# Shaping a nanobody against a MoaD family protein

An aspartate sits on a loop of our target, offering a binder both a negative charge and a backbone to pair with. The target is a MoaD family protein from Eggerthellaceae, and the binder is a nanobody. Every structure and every verdict on binding here comes from computation, with no experiment behind it.

Target sequence: MLVKFFATYRQIAGCKSCDVPAPQDVLALMEELSKRWPEFRNLILNEDGTDKGDDVIIMVNGRHIEHLEGVATPLTEQDYVAVTPLVAGG

Starting nanobody: QVQLQESGGGLVQPGGSLRLSCAASGLTFRYYLMSWYRQAPGKERELVATTGGPFAPDQYADSVKGRFTISRDNAKNTVSLQMNSLKPEDTAVYYCNLRFLGGRSSDNYWGQGTQVTVSS

This is the structural model for those sequences.
Amino acid sequence: MLVKFFATYRQIAGCKSCDVPAPQDVLALMEELSKRWPEFRNLILNEDGTDKGDDVIIMVNGRHIEHLEGVATPLTEQDYVAVTPLVAGG
Amino acid sequence: QVQLQESGGGLVQPGGSLRLSCAASGLTFRYYLMSWYRQAPGKERELVATTGGPFAPDQYADSVKGRFTISRDNAKNTVSLQMNSLKPEDTAVYYCNLRFLGGRSSDNYWGQGTQVTVSS
Repeated sequence: MLVKFFATYRQIAGCKSCDVPAPQDVLALMEELSKRWPEFRNLILNEDGTDKGDDVIIMVNGRHIEHLEGVATPLTEQDYVAVTPLVAGG
Repeated sequence: QVQLQESGGGLVQPGGSLRLSCAASGLTFRYYLMSWYRQAPGKERELVATTGGPFAPDQYADSVKGRFTISRDNAKNTVSLQMNSLKPEDTAVYYCNLRFLGGRSSDNYWGQGTQVTVSS
């Protein structure tokens, strides 16, 4: 499964896009990203483990997960995922 | 349709123990932050314990630390609260709460509550 990183997240991941074996859902993806790159933990999850929807955008096939099933959104190897910070001014 | 059913409340003497349980249907617990709240007469509802999302530790109100233990069973869709060394100050209606981990505010479910009374 292809994951694209944008803005400062590219520096954290060390890639513009990385291939990640498709996890069960977006929740499992957030877990994998946090394990592989520990700096992501505080950027994509609140301390209680809830998703930082106000600070980070996760899109599956061009759609924000808030318009899908959120962290319960299922993933497949054919899916394209984008991870970007919400940055004021664009 | 989501339904929450609390059980395990009752009357117990000071120093006693109770185990509360909350069973849910119509959802998958894996995607929910689960909490116990309580409300004593004349007081605001307060957080007692939370079992959070991935990598989040269980959290407890200071007044219950070391005496209460929250646990979840995602396979059975249950969350439990083991309450030991109970005090009269623990007397309240206890509520199960489930909140979706996805950051959306629309998925927030409450049980009907179960009464816990600690009295000699």

Numbering runs sequentially along each chain, without an antibody scheme. Our aspartate is target D48, which at the outset forms a salt bridge with binder R99 in CDR3 and a backbone hydrogen bond with binder G53 in CDR2. Nearby, CDR1 meets target D25 and L27, while CDR2 also lies against the helix carrying target L27 and E31. Each mutant is made from the running best and compared with it.

## 1. G103→L

What happens if CDR3 gains a side chain through G103→L? The change is expected to hurt. Glycine only grazes target D51, and with leucine the nanobody has no reliable placement. So light a contact explains little, though the loop may need glycine's flexibility.

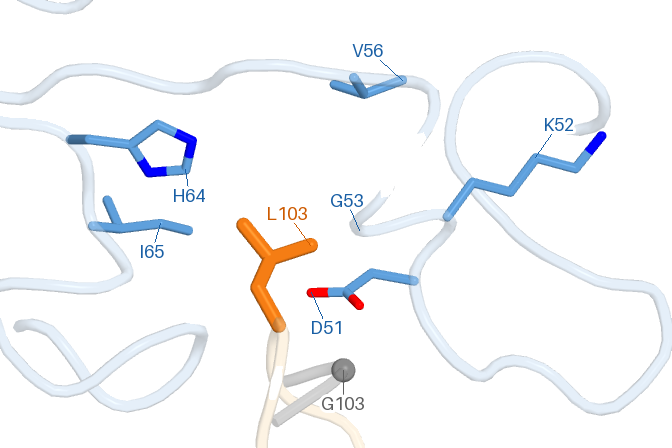
G103→L near target D51, H64 and I65, with the old side chain gray, the new one orange and target residues blue. The close-ups each come from a single predicted structure, whose polar contacts are dashed; the text follows the consensus of the predictions, so the two can differ.

## 2. Y31→F and R104→T

How does Y31→F in CDR1 fare alongside R104→T in CDR3? The pair is computed to be strongly unfavorable. Binder Y31 hydrogen-bonds to target D25 and rests against target L27, V71 and A72, while binder R104 touches target E66. The mutant finds no convincing pose. Losing the tyrosine hydroxyl could matter, but so could losing the arginine.

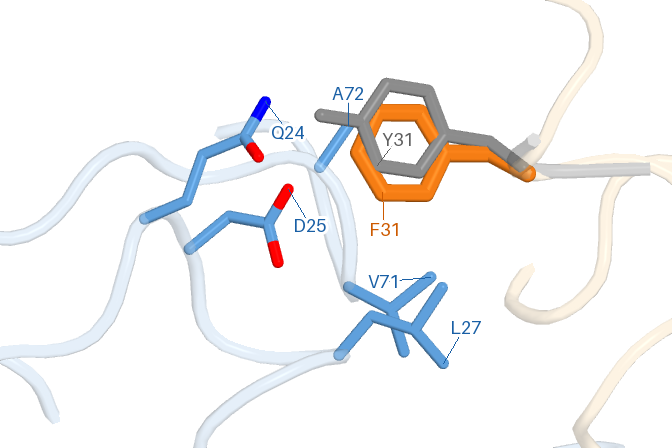
Y31→F, laid onto the earlier pose, among target D25, L27, V71 and A72.

## 3. L101→F

What does a ring do in CDR3, with L101→F? It is computed to be unfavorable. Leucine lies against target T50 and pairs its backbone with target D51, whereas the mutant's position is uncertain. Perhaps a rigid ring fits poorly where the backbones meet.

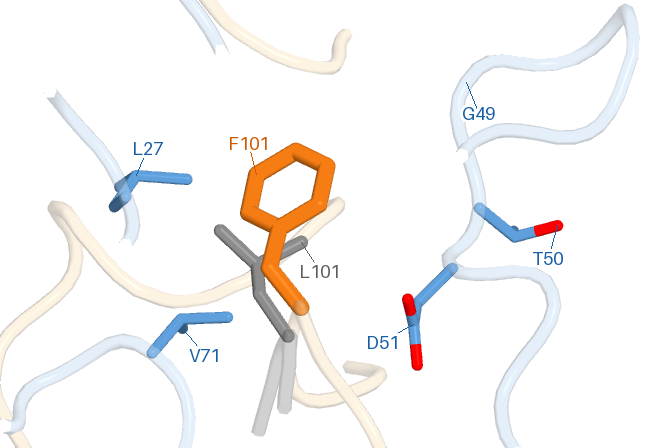
L101→F beside target L27, T50 and D51.

## 4. F55→I and R99→Y

Suppose we combine F55→I in CDR2 with R99→Y in CDR3? This is expected to hurt badly. Binder F55 covers target E31 and L45, and binder R99 answers the charge of target D48. The mutant gives up both that ring and that charge, and with no dependable complex to inspect, we cannot divide the blame.

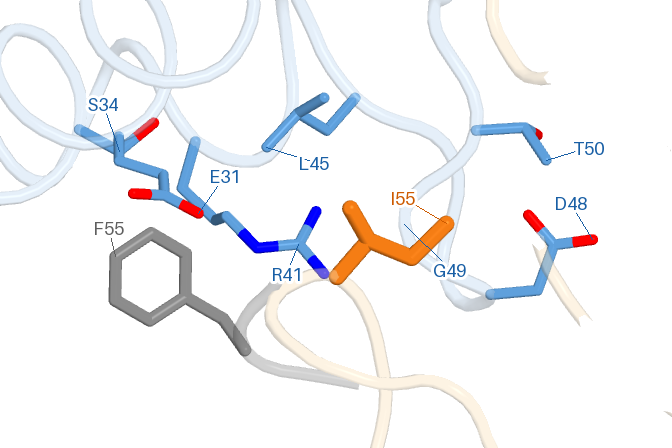
F55→I, overlaid on the earlier pose, near target E31, S34, R41 and L45.

## 5. R99→I and G102→W

And if CDR3 becomes more hydrophobic, through R99→I and G102→W? The computed result is very unfavorable. Isoleucine cannot keep the salt bridge to target D48, and tryptophan adds bulk where glycine just brushes target D51 and V71. Either could explain why no clear binding mode emerges.

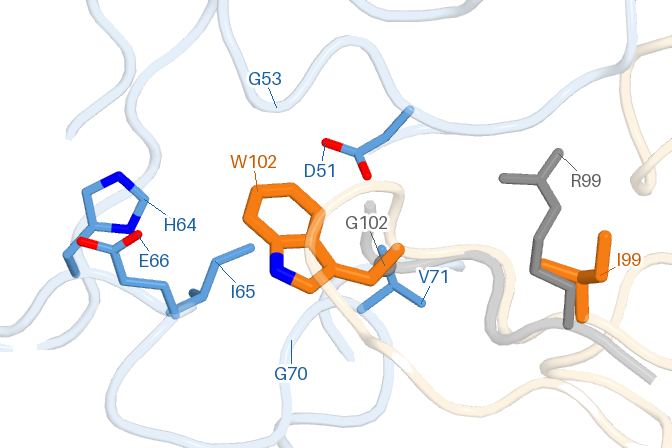
G102→W and R99→I, with target D51, E66, G70 and V71.

## 6. Y31→W

What do you expect from Y31→W alone? This single change is expected to hurt a great deal. Tyrosine's contacts with target D25, L27, V71 and A72 give way to an unresolved pose. Being aromatic appears insufficient here, and tyrosine's size, its hydroxyl or both probably count.

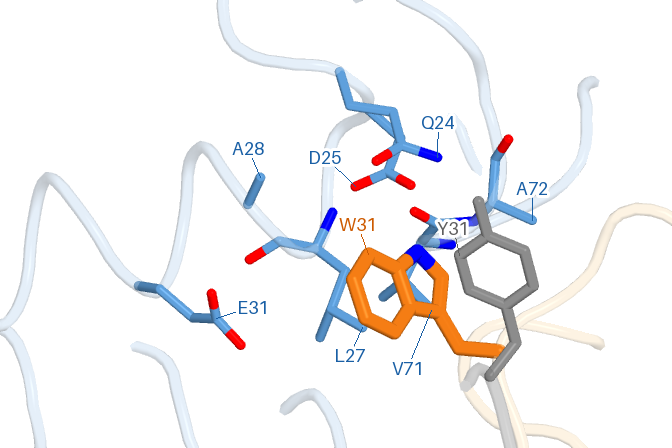
Y31→W, placed on the earlier pose, beside target D25, L27, A28 and V71.

## 7. Y31→T and L101→G

Where do smaller residues, Y31→T and L101→G, take us? They are computed to be highly unfavorable. Threonine has a hydroxyl but probably lacks the reach to target D25, and glycine removes the side chain lying on target T50. The mutant cannot be placed with confidence, so both explanations remain inferences.

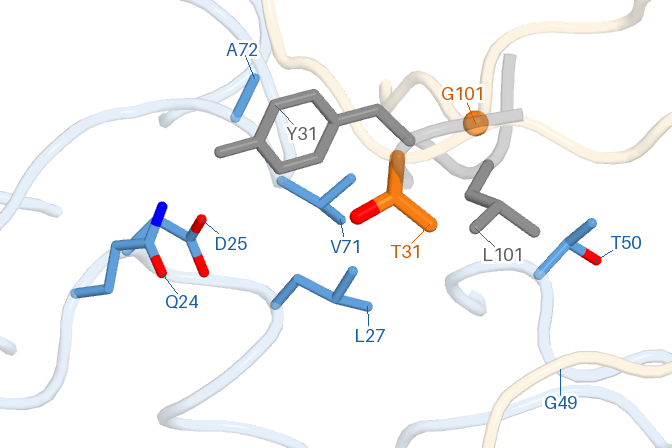
Y31→T and L101→G, laid onto the earlier pose, with target D25, L27, T50 and V71.

## 8. Y31→A and L33→E

What about Y31→A with L33→E, both in CDR1? Together they are expected to hurt severely, and the starting design remains the running best. Alanine strips away the ring and its bond to target D25. Glutamate replaces a leucine touching target D48, so like charges may repel. No trustworthy pose results.

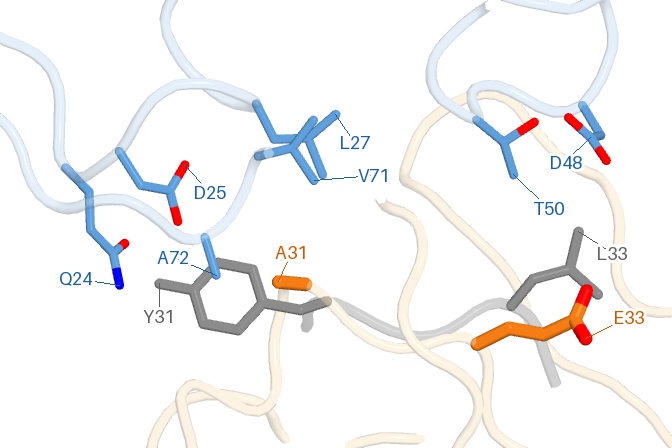
Y31→A and L33→E, with target D25, L27, D48 and T50.

## 9. P54→L and S106→D

How does the nanobody respond to P54→L in CDR2 and S106→D in CDR3? The pair is expected to help, and this mutant becomes the running best. Proline touches target L27 and E31. Leucine keeps those, reaches target M30 and L45, and makes a backbone hydrogen bond with target G49. Binder F55 also picks up target S34.

Unlike proline, leucine has a projecting side chain and a free backbone NH. It is the likelier contributor, since binder position 106 has no lasting contact before or after, but neither change is tested alone.

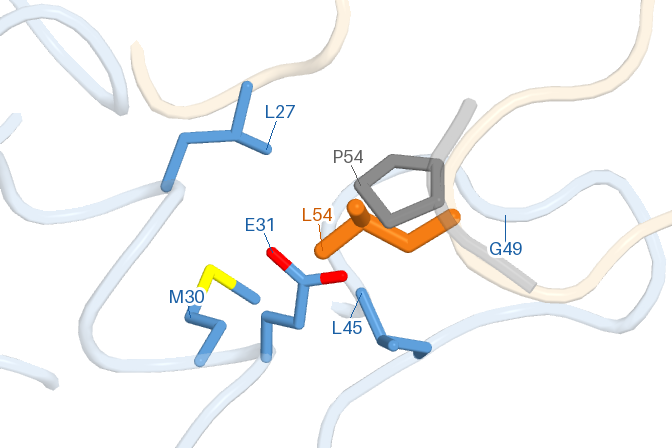
P54→L among target L27, M30, E31, L45 and G49.

## 10. G103→S and R104→G

What follows from the neighboring changes G103→S and R104→G? They are computed to be markedly unfavorable. In the new running best, the backbone of binder G103 hydrogen-bonds to target D51 and E66, and binder R104 leans on target E69. The mutant has no settled placement, possibly because moving the glycine alters how CDR3 turns.

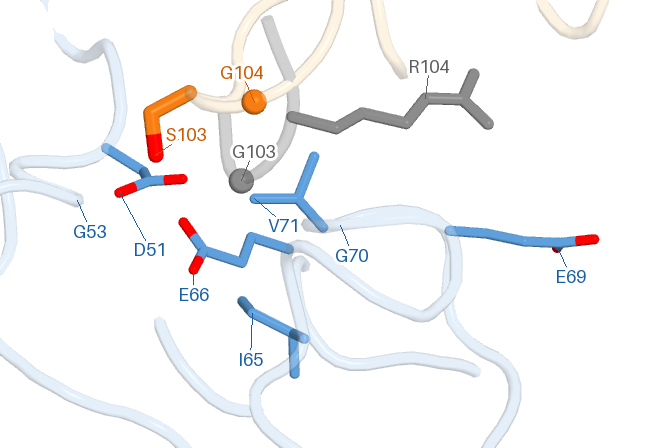
G103→S and R104→G near target D51, E66 and E69.

## 11. L101→M

What does L101→M do? It is computed to be favorable and joins the running best. Methionine has the same partners that leucine has by now, lying against target L27 and T50 and bonding through its backbone to target D51. The contacts therefore do not explain the gain. A flexible, unbranched chain may simply settle better than leucine or phenylalanine.

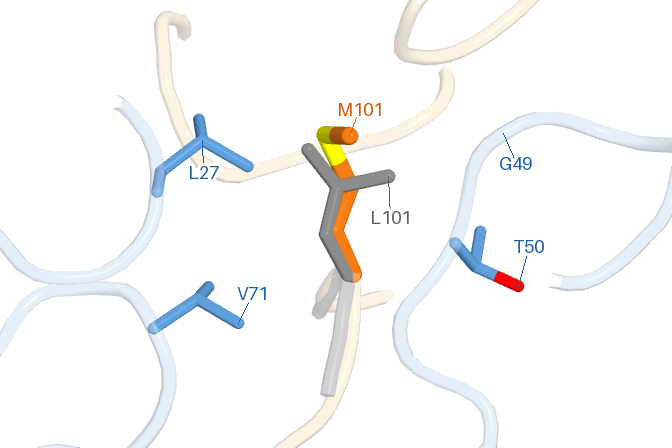
L101→M beside target L27, G49, T50 and V71.

## 12. G53→S

How much difference does G53→S make in CDR2? Small as it is, the change is expected to hurt greatly. Glycine's backbone bond with target D48 disappears, and serine only skims target D48 and G49. Next door, binder L54 loses target M30 and L45, along with its bond to target G49. The added side chain seems to disturb the seating of the loop.

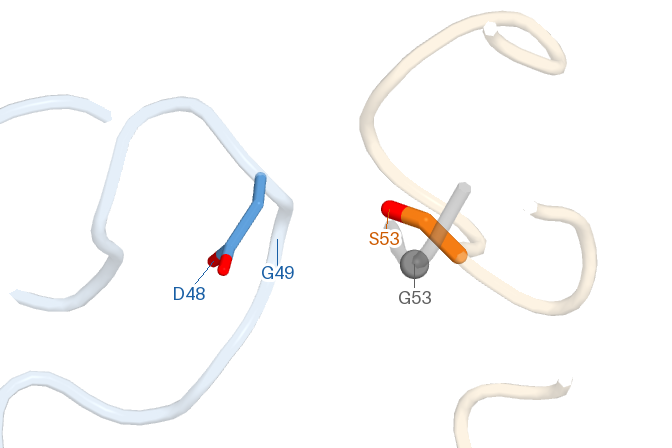
G53→S next to target D48 and G49.

## 13. L33→P and M101→P

What if prolines enter CDR1 and CDR3, as L33→P and M101→P? The computed effect is sharply unfavorable. Both original residues touch target T50, and the methionine also meets target L27 and pairs with the backbone of target D51. Proline restricts the chain and has no NH to donate, which may be why no credible complex appears.

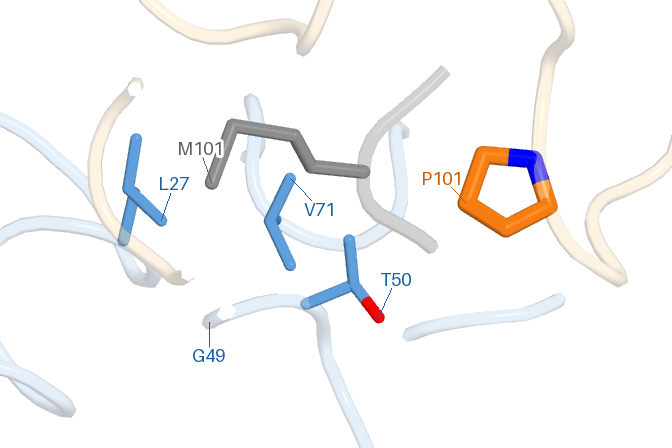
M101→P, overlaid on the earlier pose, with target L27, T50 and V71.

## 14. G53→A and L54→G

How would you judge G53→A together with L54→G? This mutant is expected to hurt predicted binding substantially. Alanine keeps the backbone bond with target D48 and touches target G49, so a side chain here need not break that bond. Glycine, however, trades leucine's broad contact for a faint touch on target E31. Binder F55 also loses target L45, and binder F100 loses target A72. The missing leucine is a plausible cause, though it is not isolated.

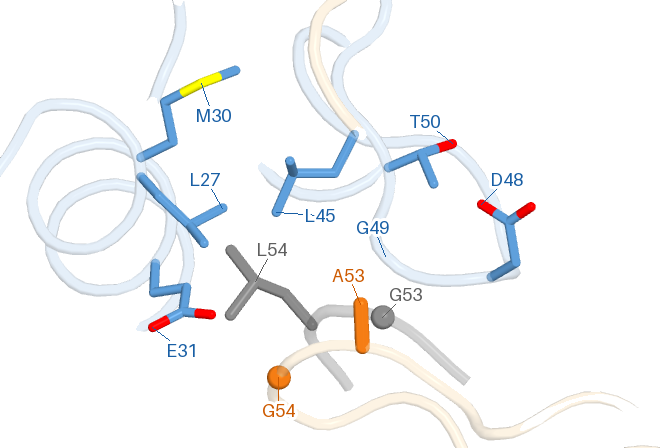
L54→G and G53→A, with target L27, M30, E31, L45 and D48.

## 15. Y31→L and G53→A

And when G53→A comes with Y31→L instead? That combination is computed to be deeply unfavorable. Leucine cannot reproduce tyrosine's hydrogen bond to target D25. The pose is too uncertain to tell whether alanine preserves glycine's bond with target D48, so either change may contribute.

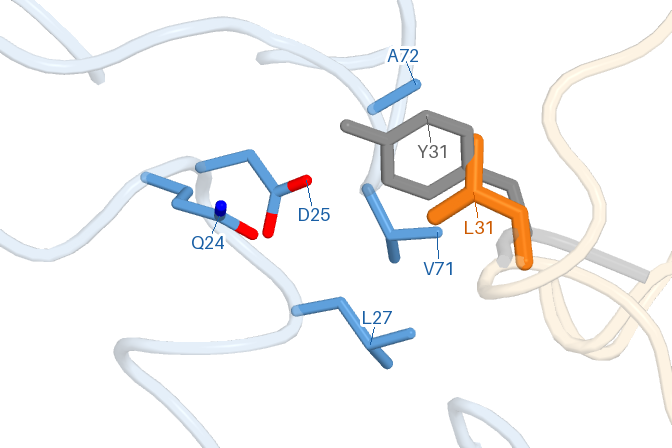
Y31→L among target D25, L27, V71 and A72.

## 16. F29→I and M34→G

What comes of F29→I and M34→G in CDR1? They are expected to help, and both are carried forward. Neither position holds a steady contact with the target, before or after, yet CDR3 rearranges. Binder G103 gains a backbone-to-backbone bond with target D51, and binder R104 gains a salt bridge with target D54.

Meanwhile, binder F100 leaves target A72, and binder G102 and G103 lose backbone bonds with target V71 and E66, respectively. The benefit is presumably indirect, perhaps through altered packing beneath the loops.

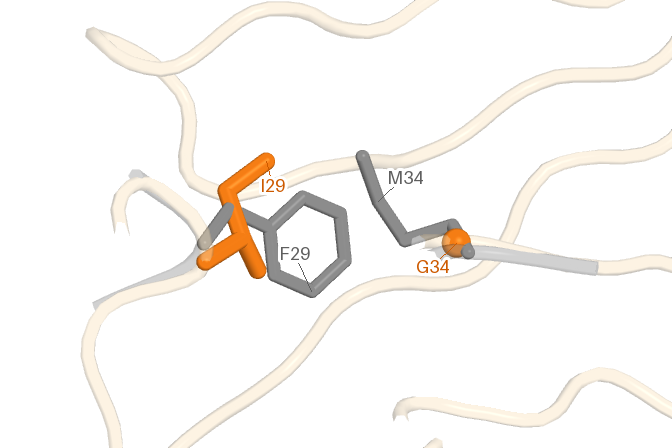
F29→I and M34→G, with no target residue close enough to draw.

## 17. F55→V and R99→H

What is your guess for F55→V with R99→H? The pair is computed to be heavily unfavorable. Binder F55 now spans target E31, S34, K35, R41 and L45, while valine, in a shifted pose, meets target L27, M30, E31 and I44. Histidine, shorter than arginine and mostly neutral, touches target D51 in place of the salt bridge to target D48. Binder G53 loses its bond to that aspartate, and binder L54 loses target L27 and M30. One or both original residues probably hold the nanobody in register.

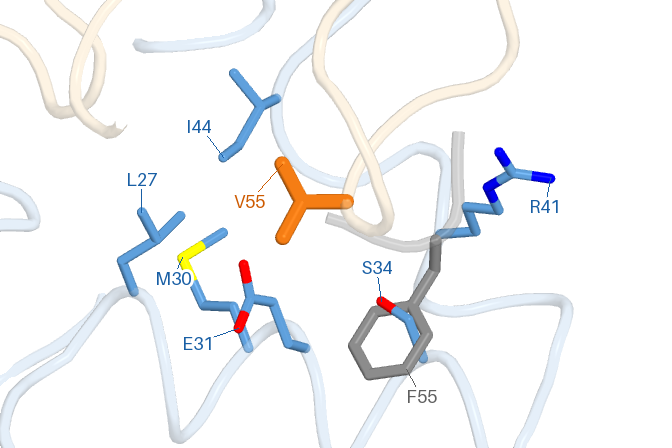
F55→V, with the old binder laid onto the new pose, near target L27, M30, E31 and I44.

## 18. L54→G and A56→P

How does CDR2 take L54→G with A56→P? The changes are expected to hurt considerably. Proline keeps alanine's contact with target D48 and adds target G49, and binder L33 regains target D48. But glycine retains none of leucine's contacts, binder Y31 loses target V71, and binder G53 and F55 lose their hydrogen bonds to target D48 and R41. The new contacts apparently cannot repay those losses.

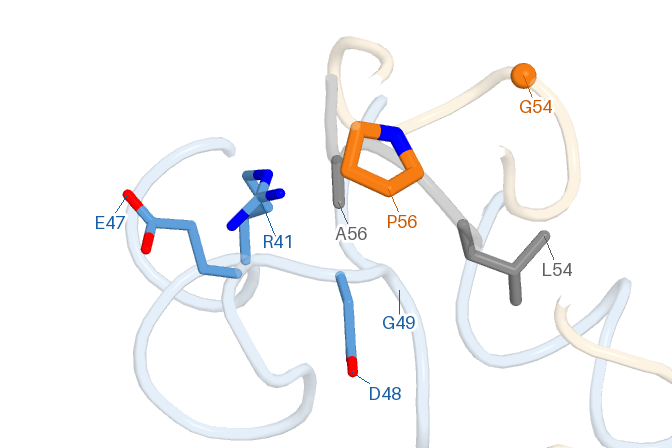
L54→G and A56→P, with the old binder laid onto the new pose, near target R41, D48 and G49.

## What this target wants

The best design overall is mutant 16, carrying F29→I, M34→G, P54→L, L101→M and S106→D. It is computed to be far more favorable than the start, and its interface is predicted with confidence.

Final nanobody: QVQLQESGGGLVQPGGSLRLSCAASGLTIRYYLGSWYRQAPGKERELVATTGGLFAPDQYADSVKGRFTISRDNAKNTVSLQMNSLKPEDTAVYYCNLRFMGGRSDDNYWGQGTQVTVSS

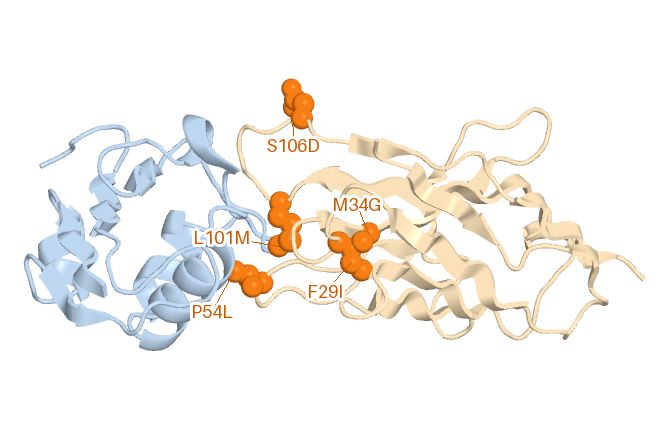
The whole final complex, with the target pale blue, the binder pale orange and side chains that differ from the start as orange spheres.

The predictions favor hydrophobic side chains around target L27, M30 and L45: leucine at binder position 54, phenylalanine at 55 and methionine at 101. Binder F100 extends the surface over target G70 and V71, and binder Y31 combines packing with a hydrogen bond to target D25. The target's acids are met by arginines, with binder R30, R99 and R104 facing target D25, D48 and D54, although no mutant tests one of these alone. Glycine is favored at binder positions 53 and 103, where the backbones pair, and smaller residues at 29 and 34 appear to help jointly without touching the target.

The predictions argue against tryptophan at binder position 31, serine at 53, phenylalanine at 101 and leucine at 103. With less certainty, because the changes come in pairs, they also discourage other replacements of binder Y31, cutting binder L54 down to glycine, and giving up binder F55 or R99.